The target was an EthD domain-containing protein from Flavobacteriaceae.

Target sequence: MKSGTIKVSVLYPSGEGKTFDMDYYVMKHIPMVQKLLGEGILHVTLEKGMPNMPYLAMTNMYFESLESVKKNFLQHPNREKVQHDIPNFTNTVPVIQISEVII

Starting binder: QPLTEDETLIVVQVMILLQAGGQEGNPRLAALSRELKALEDREQVRLAARVADAYIARPENFKISPALRAEFDLAAAGYLEWKRRQ

Predicted structure:
Amino acid sequence: MKSGTIKVSVLYPSGEGKTFDMDYYVMKHIPMVQKLLGEGILHVTLEKGMPNMPYLAMTNMYFESLESVKKNFLQHPNREKVQHDIPNFTNTVPVIQISEVII
Amino acid sequence: QPLTEDETLIVVQVMILLQAGGQEGNPRLAALSRELKALEDREQVRLAARVADAYIARPENFKISPALRAEFDLAAAGYLEWKRRQ
Repeated sequence: MKSGTIKVSVLYPSGEGKTFDMDYYVMKHIPMVQKLLGEGILHVTLEKGMPNMPYLAMTNMYFESLESVKKNFLQHPNREKVQHDIPNFTNTVPVIQISEVII
Repeated sequence: QPLTEDETLIVVQVMILLQAGGQEGNPRLAALSRELKALEDREQVRLAARVADAYIARPENFKISPALRAEFDLAAAGYLEWKRRQ
């Protein structure tokens, strides 16, 4: 990763009664994200949380700058479509962490 | 007239928090999220600052979960430090 790269982590919290449909996420939701929001995303990782961890799943997206995160992720015209799909795979509310990549 | 990285961070933080408030079911925060995203850059900074100022003045007016309130409090602290340096 180059200096100044920004990571956006979308974290899906664990909790009593909280569920996450990994098959739908991998097969339906992530392809939708790539199709609708893909411009500006340098790299994506998708992780399943180990048992009894704070998060059921997380997705990390890498952008060249904070400005790219604002323009190509947060205020992208298709962002609402992506957000409206969330109830199809989870009943948890995702948490967003913005990080600068150091190494 | 491009935004500085500090200005962009303030806007990004407020965008995330307003959206999260909307996802928790707060319609006023959802509406603010949509308004903020539609503005041009310099106006985004102004609205983000107004939202931060409003939260700091009357945090109880923001109907949000305790977890989200902790995130709002952190963002408010960062905003106050940025404002002091202006």

All structures and binding effects described here are model predictions, not experimental findings.

The first mutant combined Lys37His and Glu71Lys. The binder's Lys37 had hydrogen-bonded to the backbone of target Leu74 and lain against Gln75, while Glu71 grazed target Val95. Predicted binding was far worse than for the starting design, our initial reference. No reliable pose emerged, so neither replacement could be singled out.

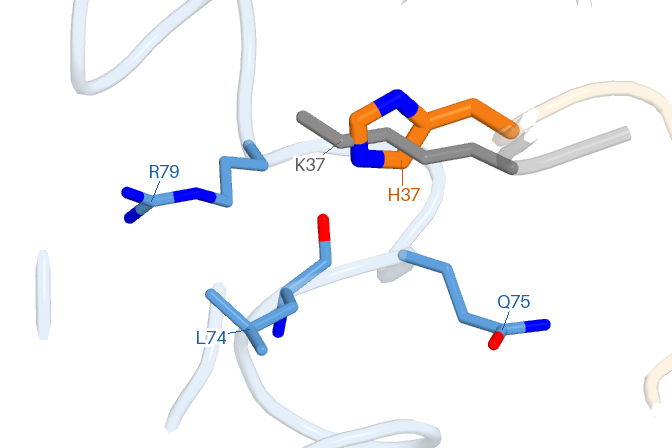
Lys37His, overlaid on the earlier pose near target Leu74, Gln75 and Arg79, with the old side chain gray, the new one orange and target residues blue. Dashes in these pictures mark polar contacts in a single prediction; the text counts only contacts that most of the models share.

Leu9Lys and Asp41Phe changed a leucine resting on target Leu66 and an aspartate salt-bridged to target Lys70, near Glu67. With these in the binder, predicted affinity fell sharply. The pose was again uncertain, though putting charge against a leucine and removing an ion pair were both plausible costs.

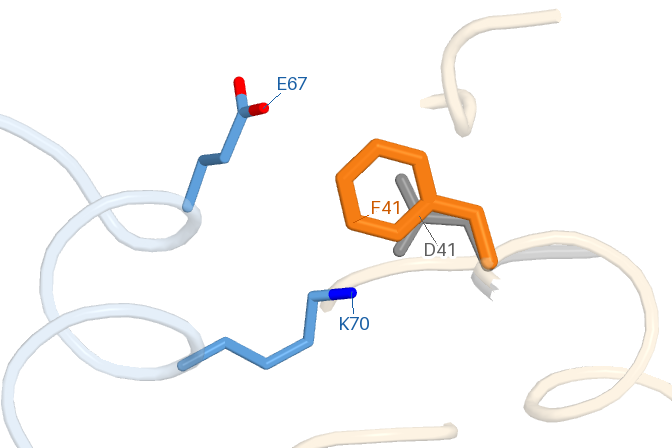
Asp41Phe, overlaid on the earlier pose near target Glu67 and Lys70.

Met15Glu came with Arg34Lys. Met15, in the binder's first helix, had leaned on target Lys70, Leu74 and Gln75, while Arg34 brushed target Glu80. The pair rendered the modelled binder stickier and became the reference. Glu15 hydrogen-bonded to Gln75, and binder Gln19 gained a bond to the Leu74 backbone. These polar contacts probably helped, although neither replacement was tested alone.

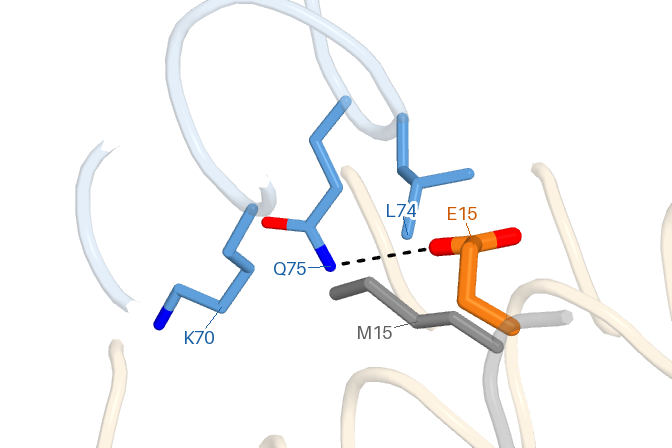
Met15Glu with target Lys70, Leu74 and Gln75.

Next came Gln23Leu and Ala52Phe. Gln23 had only skimmed target Gln83, Ile86 and Val93, and Ala52 had no lasting target contact. Predicted binding improved, and this mutant became the reference, carrying all four accepted replacements. Leu23 settled against target Ile86, Val93 and Pro94, a nonpolar patch that presumably suited it better than an amide. Phe52 stayed off the interface, though an indirect contribution remained possible.

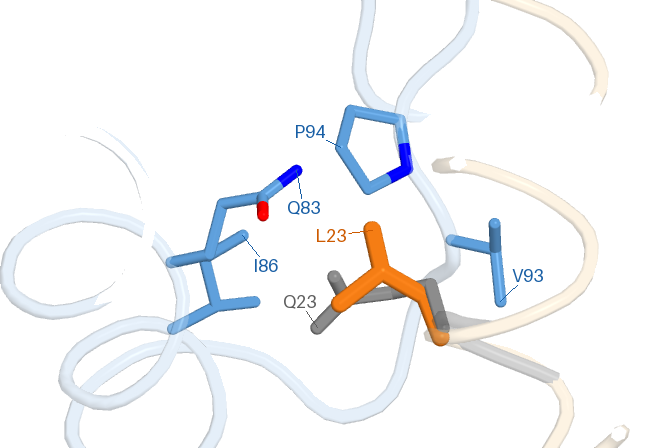
Gln23Leu with target Gln83, Ile86, Val93 and Pro94.

Gln19Glu was paired with Glu71Asp. Gln19 had hydrogen-bonded to target Arg79, Gln83 and the Leu74 backbone, whereas Glu71 hardly reached the target. Computed affinity fell. Glu19 traded those bonds for a salt bridge to Arg79, perhaps a poor exchange, but Asp71 also lost its faint contact with target Val95.

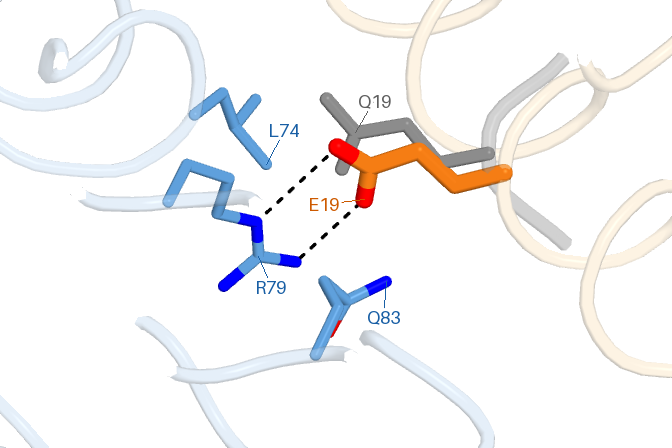
Gln19Glu with target Leu74, Arg79 and Gln83.

Gln19Glu then appeared with Glu40Ser, at a binder loop position without steady target contact. This left the modelled binder about as sticky as the reference, which was retained. Here Glu19 bridged to target Arg79 and kept the Gln83 bond. Glutamate therefore seemed tolerable, with its effect depending on the accompanying replacement.

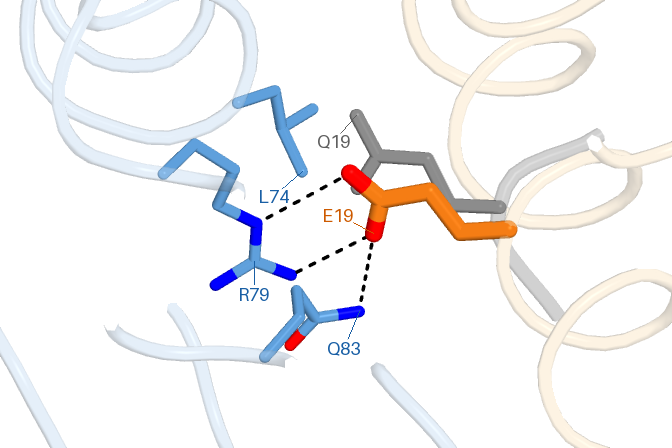
Gln19Glu with target Leu74, Arg79 and Gln83.

Ile16Ser and Gln44Asn shortened two side chains. Ile16 had nestled against target Leu74, Ile96 and Ile98, and Gln44 had hydrogen-bonded to target Lys70 and Gln75. Predicted binding worsened greatly. Ser16 reached only Leu74, and Asn44 only Gln75. Leaving the two strand isoleucines uncovered was a likely cost, alongside the lost Lys70 bond.

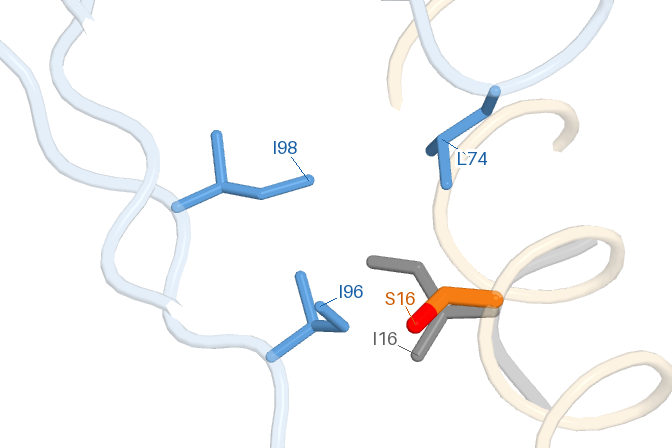
Ile16Ser with target Leu74, Ile96 and Ile98.

Glu15Ala and Gln19Asn altered the binder's hydrogen-bonding partners for target Gln75 and for Leu74, Arg79 and Gln83, respectively. Expected affinity dropped steeply. Ala15 scarcely met Leu74, Asn19 held only Gln83, and binder Leu23 came away from its patch. The shorter side chains apparently could not span the gap.

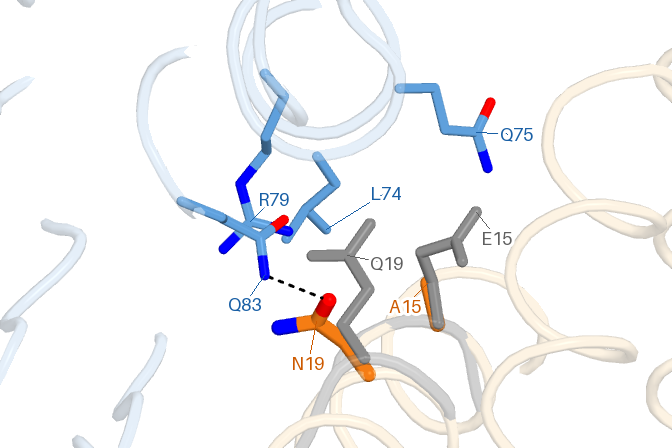
Gln19Asn and Glu15Ala with target Leu74, Gln75, Arg79 and Gln83.

Thr8Ser accompanied Lys37Asn. Thr8 had touched target Leu66, and Lys37 in this reference lay against target Gln75 and paired with Glu80. The modelled binder was no more or less sticky, and the reference stayed. Ser8 and Asn37 preserved the Leu66 and Gln75 contacts, suggesting that this salt bridge was dispensable.

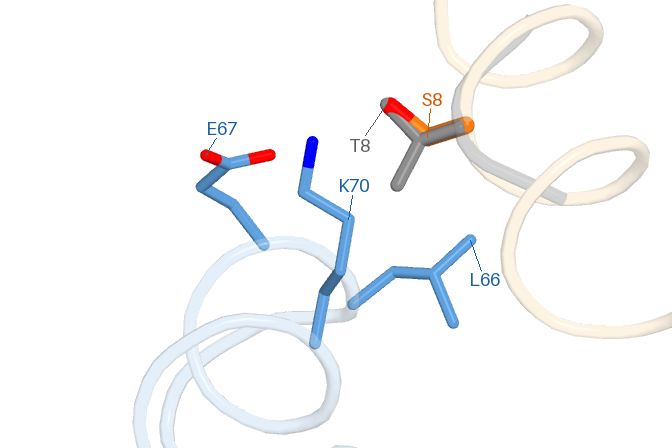
Thr8Ser with target Leu66, Glu67 and Lys70.

Leu9Glu and Ile16Tyr replaced the binder's nonpolar contacts with target Leu66 and with Leu74, Ile96 and Ile98. Predicted binding was much poorer. Tyr16 lay on Ile96 and hydrogen-bonded to its backbone, but lost Leu74 and Ile98. The ring probably fitted badly, and Glu9, still against Leu66, may have added the cost of burying charge.

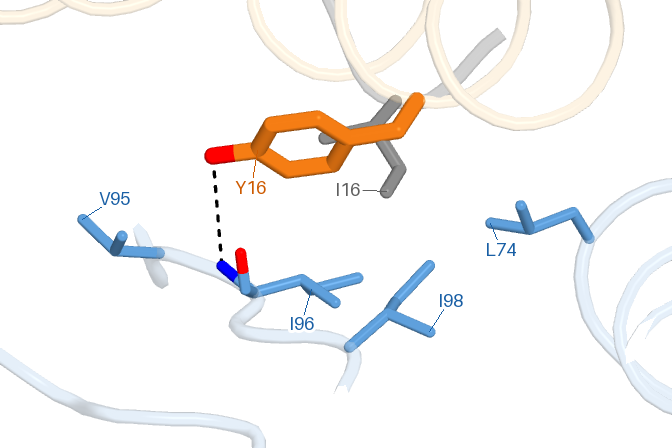
Ile16Tyr with target Leu74, Val95, Ile96 and Ile98.

Thr8Ser returned with Ile16Leu, changing the contact with target Leu66 and the one spanning Leu74, Ile96 and Ile98. Computed affinity fell a long way. Leu16 kept all three partners, but Ser8 and binder Val12 loosened from Leu66, and Leu23 left target Ile86 and Val93. Since Ser8 had been tolerated earlier, suspicion fell on Leu16, whose different branching may have shifted the helix.

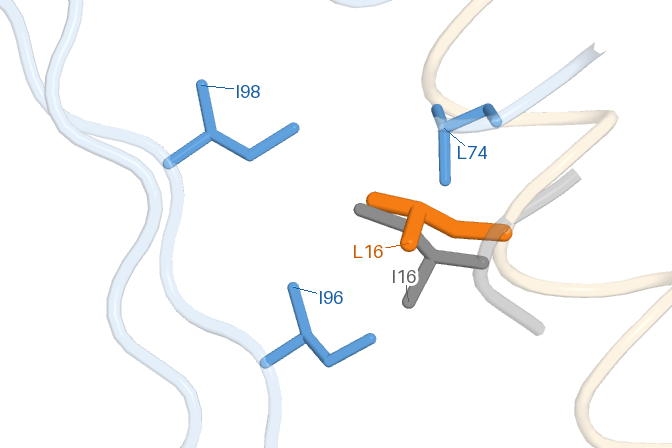
Ile16Leu with target Leu74, Ile96 and Ile98.

Leu9Met and Gln19Ile changed the residue on target Leu66 and the amide bonded to Leu74, Arg79 and Gln83. Modelled stickiness was essentially unchanged, so the reference stood. Met9 kept Leu66, Ile19 lay against Arg79, and binder Glu15 gained a salt bridge to that arginine. These contacts, with new ones from binder Val12 and Lys37, may have offset the missing hydrogen bonds.

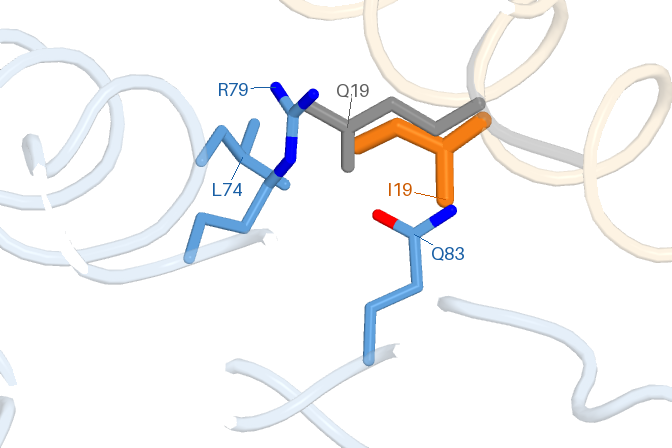
Gln19Ile with target Leu74, Arg79 and Gln83.

Ala20Gln came with Arg85Lys. Ala20 had just brushed target Val93, and Arg85 made no persistent target contact. Predicted binding was left much as it was, and neither replacement was kept. Gln20 hydrogen-bonded to the backbone of target Pro94, but binder Leu23 lost Ile86 and Val93, possibly cancelling the gain.

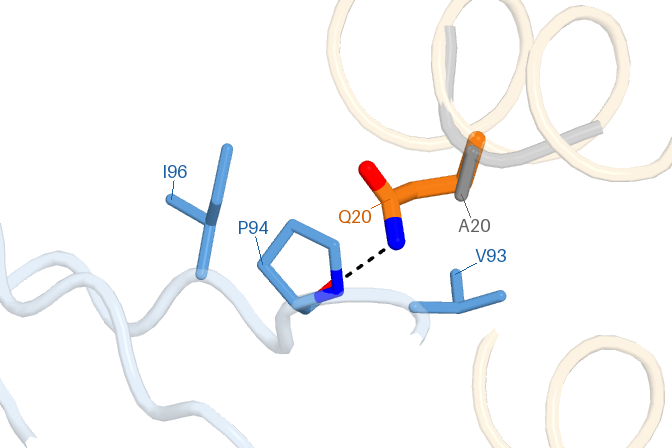
Ala20Gln with target Val93, Pro94 and Ile96.

Gln19Ser and Lys37Met replaced the amide serving target Leu74, Arg79 and Gln83 and the lysine contacting Gln75 and Glu80. Expected affinity declined sharply. Position 19 still bonded to Arg79 and, through its backbone, Gln83, but lost Leu74, while binder Glu15 and Leu23 also shed contacts. Met37 retained Gln75, as the tolerated asparagine had, so the small serine seemed the likelier cause.

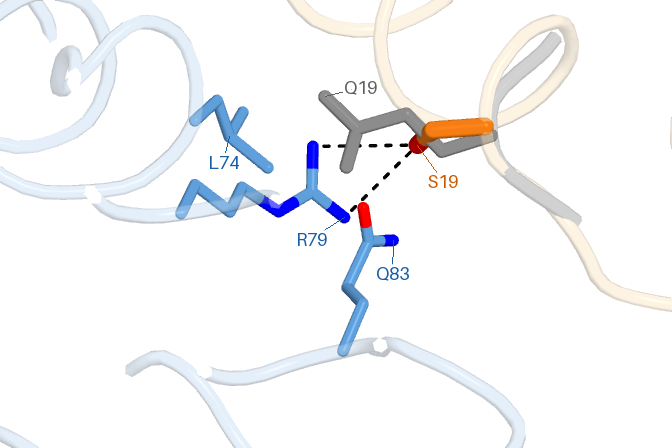
Gln19Ser with target Leu74, Arg79 and Gln83.

Leu9Met was combined with Val12Ile. Both original residues had touched target Leu66, and Val12 also met Lys70 and Leu74. The mutant was predicted to be about as sticky as the reference and was not adopted. Met9 additionally reached target Ile98, and Ile12 reached Val69. The contacts did not explain why this wider packing brought no gain.

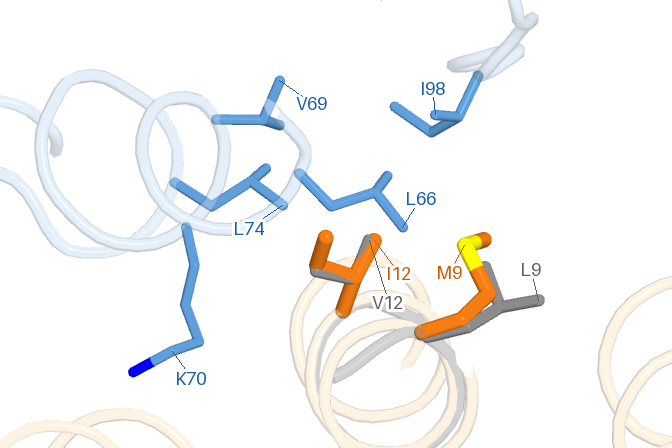
Val12Ile and Leu9Met with target Leu66, Val69, Lys70, Leu74 and Ile98.

Leu23Glu and Glu24Arg altered neighbours in the binder's first helix. Leu23 had covered target Ile86, Val93 and Pro94, and Glu24 had touched Val93. Predicted binding worsened. Arg24 kept Val93, but Glu23 left the patch for target Gln83, and binder Gln19 lost its bond to that residue. A carboxylate was probably unsuited to the nonpolar surface.

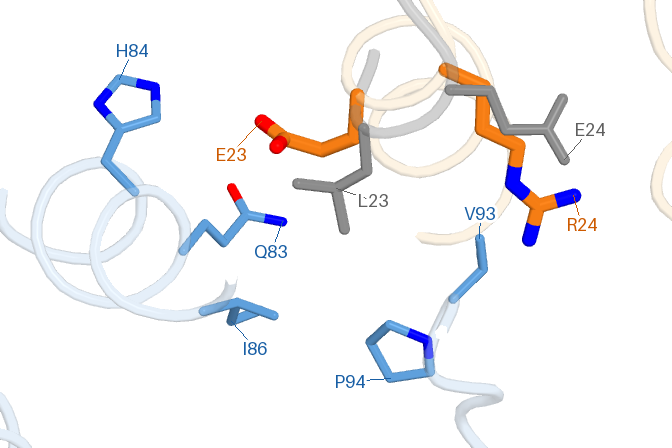
Leu23Glu and Glu24Arg with target Gln83, His84, Ile86, Val93 and Pro94.

The best design thus carried Met15Glu, Gln23Leu, Arg34Lys and Ala52Phe. It was predicted to bind far better than the starting design, with a confidently modelled interface.

Final binder: QPLTEDETLIVVQVEILLQAGGLEGNPRLAALSKELKALEDREQVRLAARVFDAYIARPENFKISPALRAEFDLAAAGYLEWKRRQ

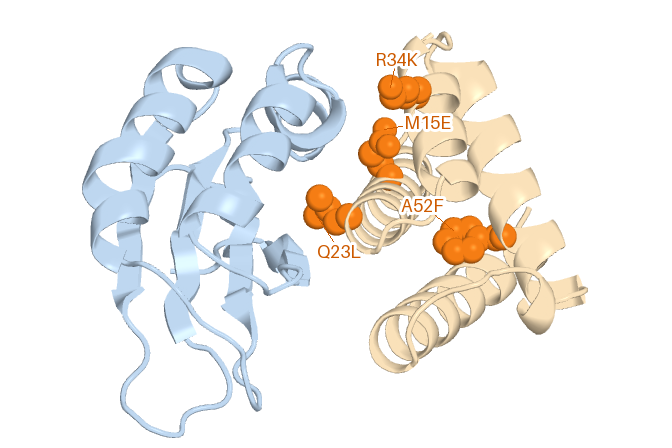
The final complex, with the target pale blue, the binder pale orange and side chains that differ from the start as orange spheres.

Overall, the predictions favored a first helix presenting aliphatic side chains to the target: leucine or methionine at 9 and valine or isoleucine at 12 against Leu66, isoleucine specifically at 16 against Leu74, Ile96 and Ile98, and leucine at 23 against Ile86, Val93 and Pro94. Between these, they favored Glu15 reaching target Gln75 and Gln19 reaching Leu74, Arg79 and Gln83, although isoleucine or glutamate at 19 could be tolerated. Binder Asp41 and Gln44 supplied polar partners for target Lys70, and Lys34 and Lys37 for Glu80, though the Lys37 bridge appeared optional.

With the caution that every mutant carried two replacements, the predictions argued against charge at binder positions 9 and 23, serine, tyrosine or even leucine at 16, shorter side chains at 15, 19 and 44, and giving up Asp41.